User: Which surface of this BD-FAE-like domain-containing protein from Bacteroidota does the nanobody cover?
Target: MSDVAYGPDARQKMDVYLPEGRTSGTPVVVLLHGGGFVAGDKSDIAAPSRQLSEKGYVVLNMNYRLVDTAGILQTPIVHKPSAVRITEQLQDIKLAVGVAAGKAAEWKIRVDRWAIAGHSAGATLAMLYAYTDVNADGRVKVAANWAGATDFSFQDESQFDQVDPRLVEIYYRAVGYEPVNANKLAYMAVSPYWVVSSGKGKATINIRPENNELFNMPDVSATLYEAFTNVLNSKNIPNRYIEIAGADHGFSQPGNWDKVITETDIFFREEL
Starting nanobody: EVQLVESGGGLVQAGGSLRLSCVASGIPFFDGSMAWYRQPPGNERDWVATITGSKTQYADSVKGRFTVSRDNAKNTLYLQMNSLEPEDTATYYCWDSFRSIWGQGTLVTVSS

In silico complex, binder last:
């Protein structure tokens, strides 16, 4: 089913994949596209959605509202808040989950013990949803992180002097707080690493392409993925870390998405 | 306004060359992954080439013939296509990891 509305905004739509032969025990996966919180579309992950549906999942491949980019190409850059932040994007996931849960009898889907997955920025949103109070009924039990960032925090605001100022404006708009030392906690709150460090988390599979570099911010290095794995382990949270040799950020090379989906399916079946 | 627009396609004889461009609008390119894909008539979209920072990767079918590059000052990704073969006939799309969107594509037709 294409473009199922979950809210009044044109972007509050999802594609719903309902596999044949599904039962009240059929697992549900929410999928989130990337795009730096400011861009992207559910069509980008339509093929992963079909692959998961072929593995017997009900898939909710959703769009979400986007952080405002007006004026970032101007000189000087327009500094302004966005009505849509990561907070509002998490609320969009909550709305989509609520609509799908309300359709459970009609769609013959499981109402509890769901999974969530995302690519890039969508992976960050997936983890933040799963780990925090927006997942209020605890329905989402497991997350998959496909190439996403786990840490948006900083030690000192001067680190932003080395970052493209247009990207700094995007992060300000996405987080909703000036990237200054007084606001470090706001940036930690949108970082899955620090959410887990605070004692919140769900079972997580982390799949990193070898060539995952988004230079300086956000840091998606193997070092950060290892640090995230370590914090998950220290909190006794079930997890798996897989690096895909030769893969780019989009997992573009032949066979790479098949491997991502296979490993995600294995982990989800273990944890749901 | 966040868009990717491909151009530079056209009809070319086998053995010829074309240079494709992909111009970003709405937000600039950053130092992330950018890629070219192609969709042959009646087929699925296939990966062609990726640039991540200064590192490049190519599909086996285009290695040695195609070169991906970018000019961040112009917000433009390029694909230089040499020694074109009829099998290269496709609509070519760019993809940008930060945008996670596709352009409308530019058609390349290689005649024998």
């Amino acid at each position: 089913m294409s473009d199922v509305a979950y809210g009044p905004d044109a972007r509050q739509k999802m594609d719903v994949y309902l596999p044949e032969g599904r039962t009240s025990g059929t697992p549900v996966v929410v999928l989130l596209h990337g795009g730096g919180f400011v861009a992207g579309d559910k069509s980008d992950i339509a093929a992963p959605s079909r692959q998961l549906s072929e593995k017997g999942y009900v898939v909710l491949n959703m769009n979400y509202r986007l952080v405002d980019t007006a004026g970032i190409l101007q000189t000087p850059i327009v500094h302004k808040p966005s009505a849509v932040r990561i907070t509002e994007q998490l609320q969009d996931i909550k709305l989509a989950v609520g609509v799908a849960a309300g359709k459970a009898a009609e769609w013959k889907i499981r109402v509890d013990r769901w999974a969530i997955a995302g690519h890039s920025a969508g992976a960050t949103l997936a983890m933040l949803y799963a780990y925090t109070d927006v997942n209020a009924d605890g329905r989402v039990k497991v997350a998959a992180n496909w190439a996403g960032a786990t840490d948006f925090s900083f030690q000192d605001e001067s680190q932003f002097d080395q970052v493209d100022p247009r990207l700094v404006e995007i992060y300000y708009r996405a987080v909703g707080y000036e990237p200054v030392n007084a606001n470090k906690l706001a940036y930690m709150a949108v970082s899955p690493y620090w959410v887990v460090s605070s004692g919140k988390g769900k079972a997580t599979i982390n799949i990193r392409p070898e060539n995952n570099e988004l230079f300086n911010m956000p840091d998606v290095s193997a070092t950060l993925y290892e640090a995230f794995t370590n914090v998950l382990n220290s909190k006794n949270i079930p997890n798996r870390y897989i690096e895909i040799a030769g893969a780019d950020h989009g997992f573009s090379q032949p066979g790479n998405w098949d491997k991502v989906i296979t490993e995600t399916d294995i982990f989800f079946r273990e944890e749901l | 306004e966040v868009q990717l627009v491909e151009s530079g396609g056209g009809l070319v004889q086998a053995g010829g060359s074309l240079r494709l461009s992909c111009v970003a609008s709405g937000i600039p390119f950053f130092d992330g992954s950018m890629a070219w894909y192609r969709q042959p008539p009646g087929n699925e979209r296939d990966w062609v080439a990726t640039i991540t920072g200064s590192k490049t990767q190519y599909a086996d079918s285009v290695k040695g013939r195609f070169t991906v590059s970018r000019d961040n000052a112009k917000n433009t990704l390029y694909l230089q296509m040499n020694s074109l073969e009829p099998e290269d006939t496709a609509t070519y799309y760019c993809w940008d990891s930060f945008r996670s969107i596709w352009g409308q594509g530019t058609l390349v037709t290689v005649s024998s």

Expert: Mostly loops, around the target's Gly34–Gly40, Thr69–Leu73, Asn211–Asn216 and Gly246–Pro254, plus helix residues including Asp44 and Ile170. Nanobody numbering is sequential. Structures and binding changes here are all computed, not measured.

User: Take the nanobody with isoleucine in place of Gly32 (CDR1) and arginine in place of Lys55 (CDR2). True or false: it is predicted to bind less tightly than the parent, our best design so far.

Expert: False; predicted binding is roughly equal, so the parent stays. Ile32 rests against the target's Glu213 and Phe215, where glycine makes little contact. Arg55 still touches the target's Asn211 but lacks lysine's hydrogen bond.

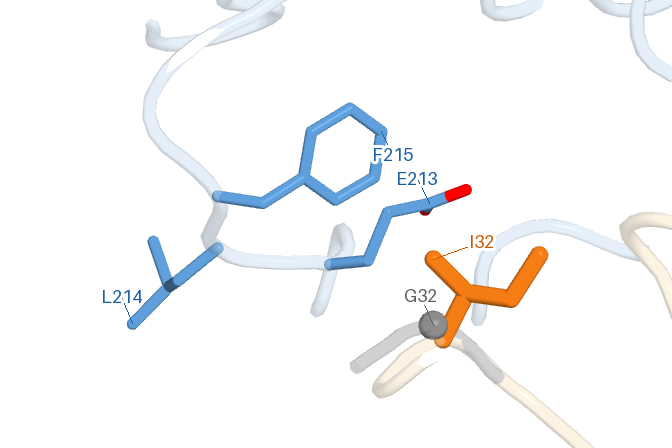
Isoleucine in place of Gly32 near Glu213 and Phe215, with the old side chain gray, the new orange and target residues blue. Only one of the repeated predictions is pictured each time, with dashes for its possible hydrogen bonds; the text goes by what most predictions agree on, which may be fewer bonds.

User: Is a candidate with leucine in place of Pro28 (CDR1), tyrosine in place of Phe98 and tryptophan in place of Arg99 (both CDR3) predicted to bind worse?

Expert: Yes, far worse, with no reliable pose to explain why. In the parent, Pro28 lies against the target's Leu73 and Arg166, and Phe98 against its hydrophobic Val38, Leu167 and Ile170.

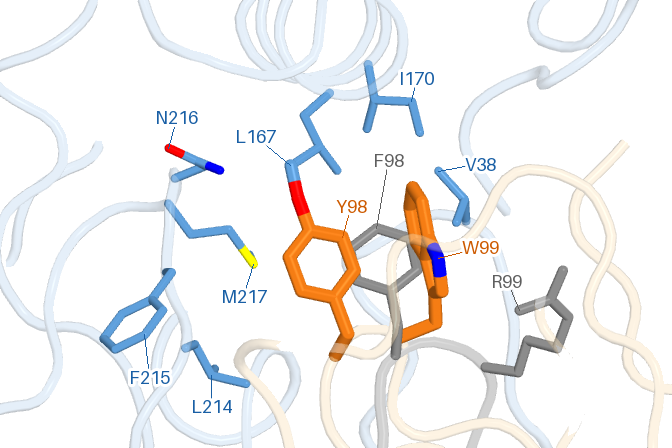
Tyrosine in place of Phe98 and tryptophan in place of Arg99, near the target's Val38 and Ile170.

User: With glutamine in place of Ser33 (CDR1) and tryptophan in place of Arg99, does predicted binding retain, exceed or fall short of the parent's?

Expert: It falls short. Gln33, reaching further than serine, hydrogen-bonds to the target's backbone at Asn211 and His249, and Trp99 covers its Val38 and Ile170. But the binder's Ile27, Phe30 and Lys55 lose contacts, perhaps because the loops shift.

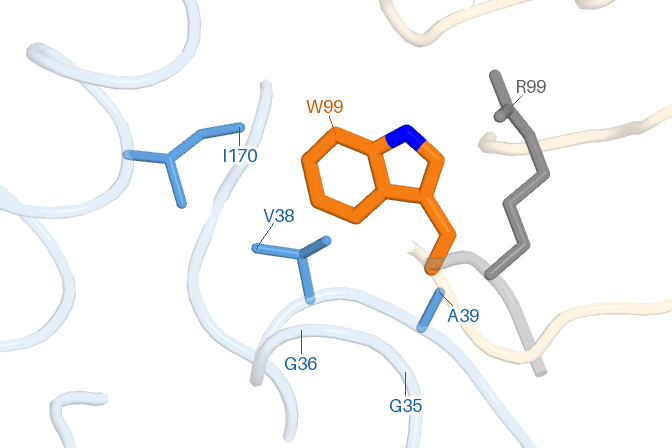
Tryptophan in place of Arg99, near the target's Val38 and Ile170.

User: True or false: phenylalanine in place of Ile27 (CDR1), tyrosine in place of Thr50 (CDR2) and alanine in place of Ser100 (CDR3) weaken predicted binding.

Expert: True, greatly, and the pose is uncertain. The parent's Thr50 hydrogen-bonds to the target's Asp248, and Ser100 to its Gly35 backbone. Tyrosine is much bulkier and alanine lacks a hydroxyl, but no single mutation can be blamed.

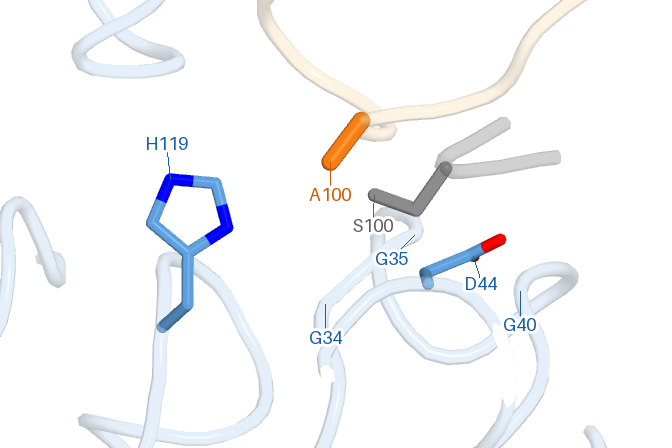
Alanine in place of Ser100, near the target's Gly35 and Asp44.

User: Is predicted binding worse with asparagine in place of Lys55, valine in place of Ser97 (CDR3) and leucine in place of Ser100?

Expert: Yes, much worse, without a trustworthy pose. The two serines sit against the target's His249 and Gly34, where larger hydrophobic side chains may not fit.

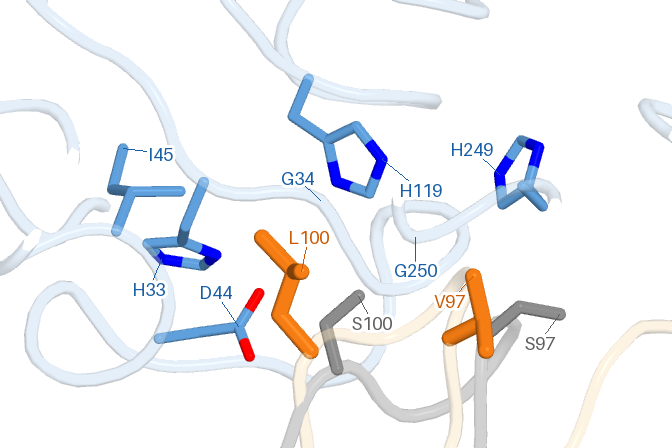
Valine in place of Ser97 and leucine in place of Ser100, overlaid on the parent's pose near the target's His249 and Gly34.

User: How does predicted binding compare with serine in place of Gly32, arginine in place of Lys55 and alanine in place of Ser97?

Expert: It exceeds the parent's, and all three carry forward. Ser32 gains contact with the target's Phe215, Arg55 stays against its Asn211, and Ala97 still meets its His249 without a hydroxyl. Their individual contributions can't be separated.

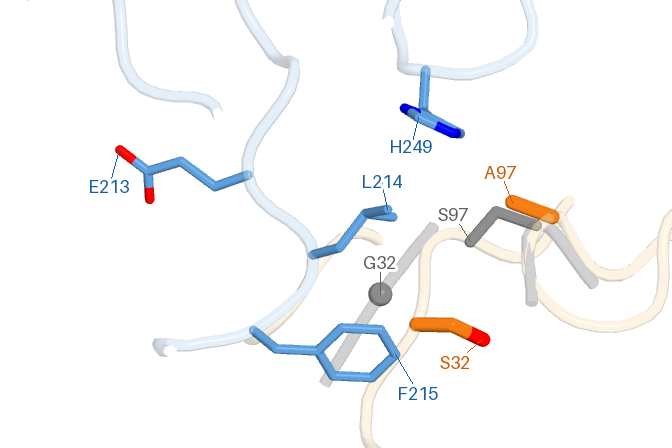
Serine in place of Gly32 and alanine in place of Ser97, near the target's Phe215 and His249.

User: True or false: leucine in place of Ile27 weakens predicted binding.

Expert: False; it is predicted to bind more tightly and becomes the parent. Leucine keeps the target's Thr69 and trades Ile72 for Val38, suggesting that branching further from the backbone suits this patch. The binder's Arg55 also gains a salt bridge to the target's Glu213.

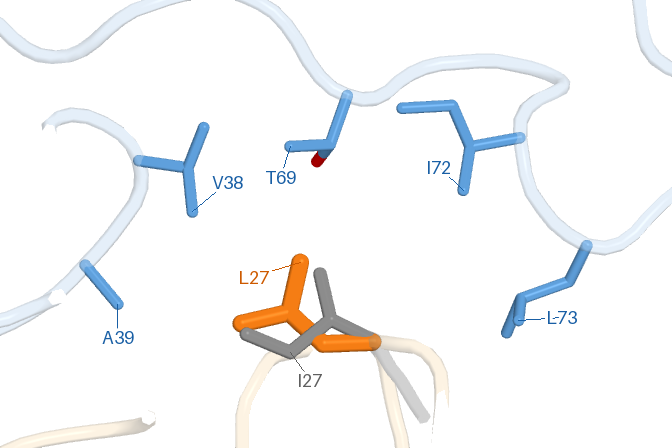
Leucine in place of Ile27, near the target's Val38, Thr69 and Ile72.

User: Are methionine in place of Leu27 and histidine in place of Phe98 predicted to make binding worse?

Expert: Yes, far worse, with no dependable pose. Both original residues touch the target's Val38, and Phe98 now meets its Phe215 too. Which change matters is unclear.

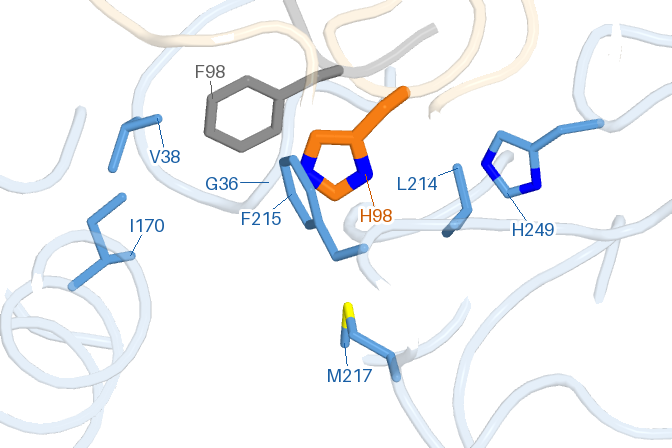
Histidine in place of Phe98, near the target's Val38 and Phe215.

User: Determine how asparagine in place of Phe98, with tryptophan in place of Arg99, compares in predicted binding.

Expert: It exceeds the parent and replaces it. Asn98 hydrogen-bonds to the backbone of the target's Phe215. Where arginine offers a backbone bond to the target's Gly40, Trp99 covers Gly36, Val38, Ile170 and Phe215, apparently taking over phenylalanine's hydrophobic role. Since Trp99 also appears in losing candidates, its value probably depends on the accompanying mutations.

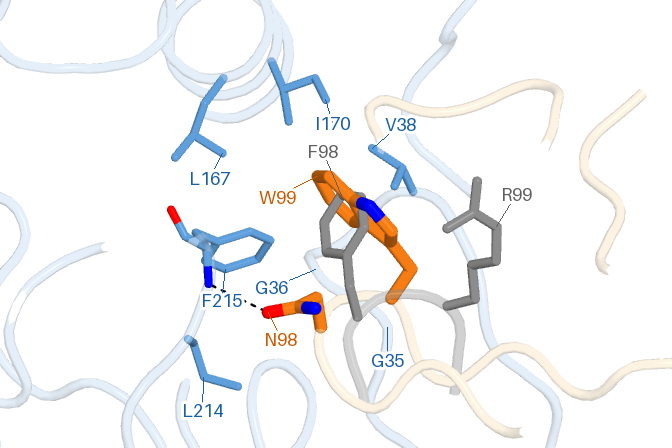
Asparagine in place of Phe98 and tryptophan in place of Arg99, near the target's Val38, Ile170 and Phe215.

User: True or false: glycine in place of Thr52 (CDR2) and aspartate in place of Ala97 weaken predicted binding.

Expert: True, by a wide margin. Glycine gives up most of threonine's contact with the target's Asn211 and Glu213. Asp97 hydrogen-bonds to the target's Gly250 backbone but brings negative charge near its Asp248, a likely repulsion.

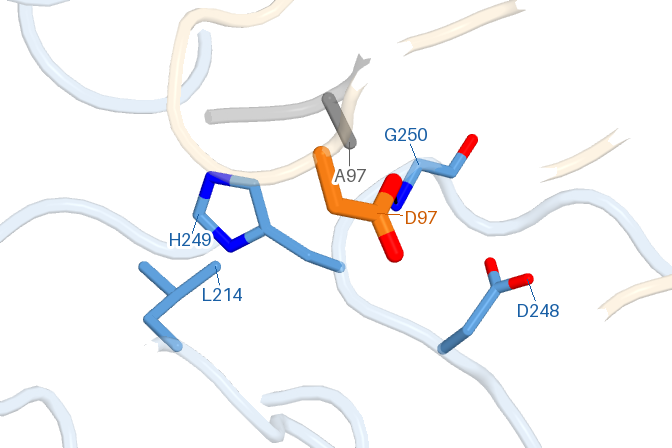
Aspartate in place of Ala97, near the target's Asp248 and His249.

User: Is predicted binding worse with methionine in place of Phe30 (CDR1), histidine in place of Thr50 and glutamine in place of Ser100?

Expert: Yes, much worse, and no pose is convincing. The parent's Phe30 rests on the target's Asp164, Phe215 and Asn216, while Thr50 and Ser100 hydrogen-bond to its Asp248 and Asp44. Larger side chains may disrupt those bonds.

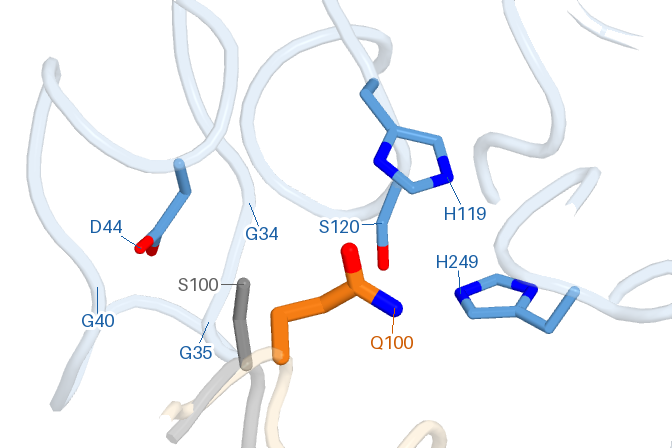
Glutamine in place of Ser100, near the target's Asp44 and His119.

User: Does predicted binding hold with tyrosine in place of Gly26, asparagine in place of Phe29 (both CDR1) and glycine in place of Asn98?

Expert: It falls far short, leaving the pose unresolved. Glycine cannot supply Asn98's side-chain bond to the target's Phe215. Gly26 and Phe29 only graze the target, though they may shape CDR1.

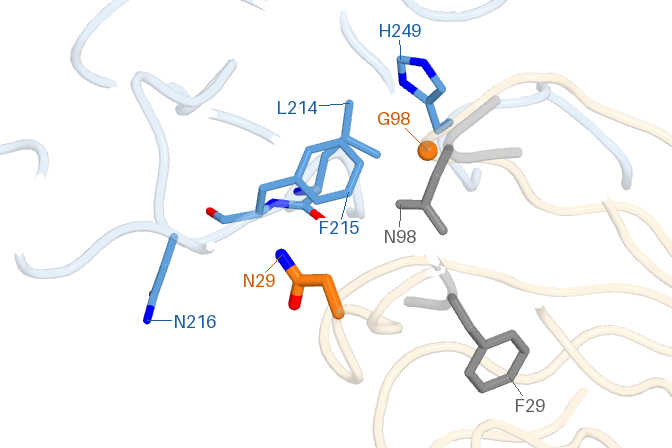
Glycine in place of Asn98 and asparagine in place of Phe29, with the target's Phe215 and Asn216.

User: True or false: valine in place of Pro28 weakens predicted binding.

Expert: True, sharply. Valine loses the target's Leu73 and hardly reaches its Arg166, while the binder's Leu27 and Phe30 also lose contacts. Proline's rigid ring probably holds this loop in position.

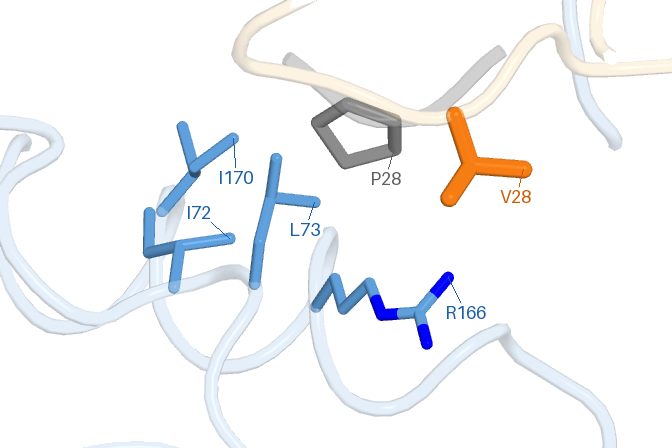
Valine in place of Pro28, near the target's Leu73 and Arg166.

User: Is glutamate in place of Ser33 predicted to bind worse?

Expert: Yes, far worse. Unlike serine, it hydrogen-bonds to the target's backbone at His249 and Gly250, but its charge approaches Asp248, and the binder's Thr52 and Arg55 lose contacts with the target's Asn211. Neutral glutamine also appears in a losing candidate, so size may matter alongside charge.

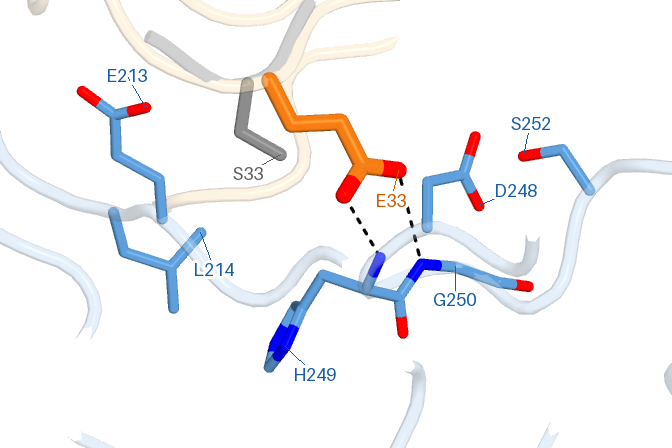
Glutamate in place of Ser33, near the target's Asp248 and His249.

User: Where does predicted binding land with methionine in place of Leu27, proline in place of Ser33 and phenylalanine in place of Arg55?

Expert: Far short of the parent's, with no credible pose. Phenylalanine cannot make Arg55's current hydrogen bond to the target's Asn211, and proline may distort CDR1, but the cause is unsettled.

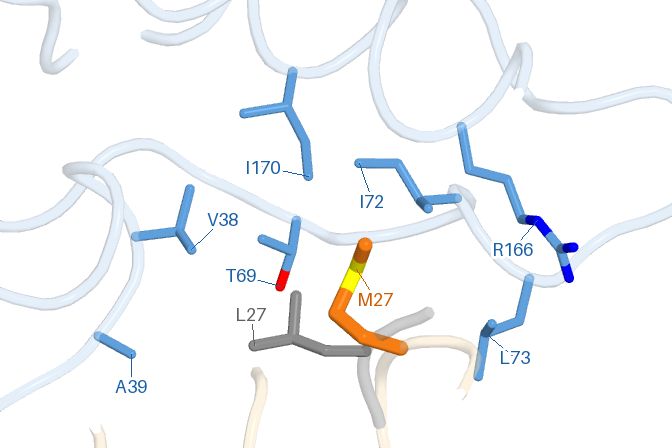
Methionine in place of Leu27, near the target's Val38 and Thr69.

User: True or false: threonine in place of Phe29, tyrosine in place of Phe30 and alanine in place of Ser32 weaken predicted binding.

Expert: True, substantially. Thr29 makes no lasting contact, and Tyr30 hydrogen-bonds to the target's Asp164 but leaves Phe215 and Asn216. Ala32 loses the hydrogen bonds that serine by now makes to those same two residues, a plausible contributor.

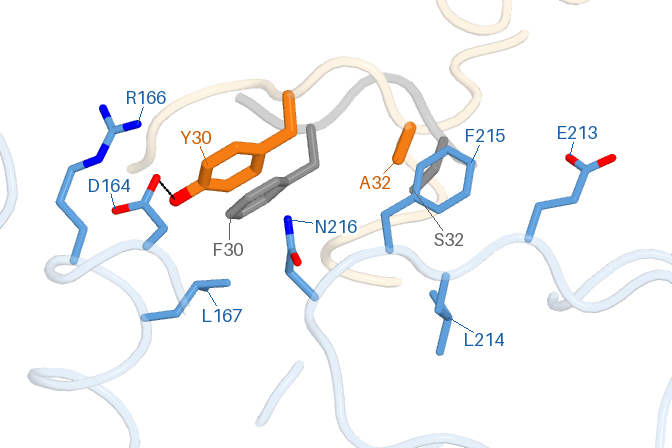
Alanine in place of Ser32 and tyrosine in place of Phe30, near the target's Asp164, Phe215 and Asn216.

User: Which design is best overall?

Expert: The one carrying Leu27, Ser32, Arg55, Ala97, Asn98 and Trp99. It has a confidently modelled interface and is predicted to bind far better than the start.
Final nanobody: EVQLVESGGGLVQAGGSLRLSCVASGLPFFDSSMAWYRQPPGNERDWVATITGSRTQYADSVKGRFTVSRDNAKNTLYLQMNSLEPEDTATYYCWDANWSIWGQGTLVTVSS

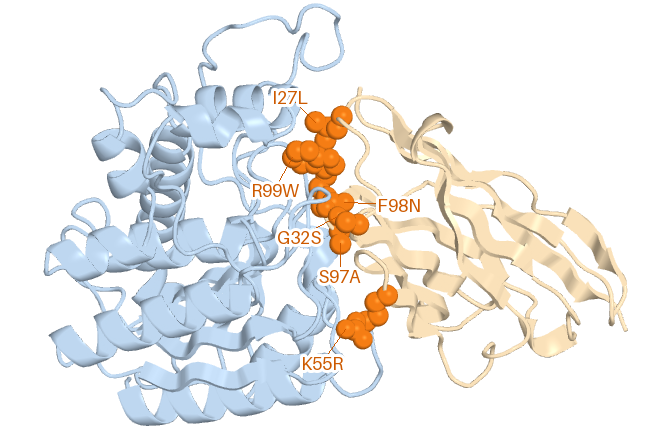
The final complex, with the target pale blue, the binder pale orange and side chains that differ from the start as orange spheres.

User: What does this target want from a binder?

Expert: The predictions favor hydrophobic cover on the target's Val38, Ile170 and Phe215, supplied by the binder's Leu27, Phe30 and Trp99, with Pro28 bracing CDR1. They favor polar partners for the target's Phe215–Asn216 stretch, from the binder's Asp31, Ser32 and Asn98. The binder's Thr50 and Arg55 hydrogen-bond to the target's Asp248 and Asn211, and its Ser100 and framework Trp102 to Asp44.

They disfavor replacing Pro28, putting negative charge near the target's Asp248, and enlarging binder positions 33, 50, 97 and 100, though the evidence on size comes mostly from combined mutations.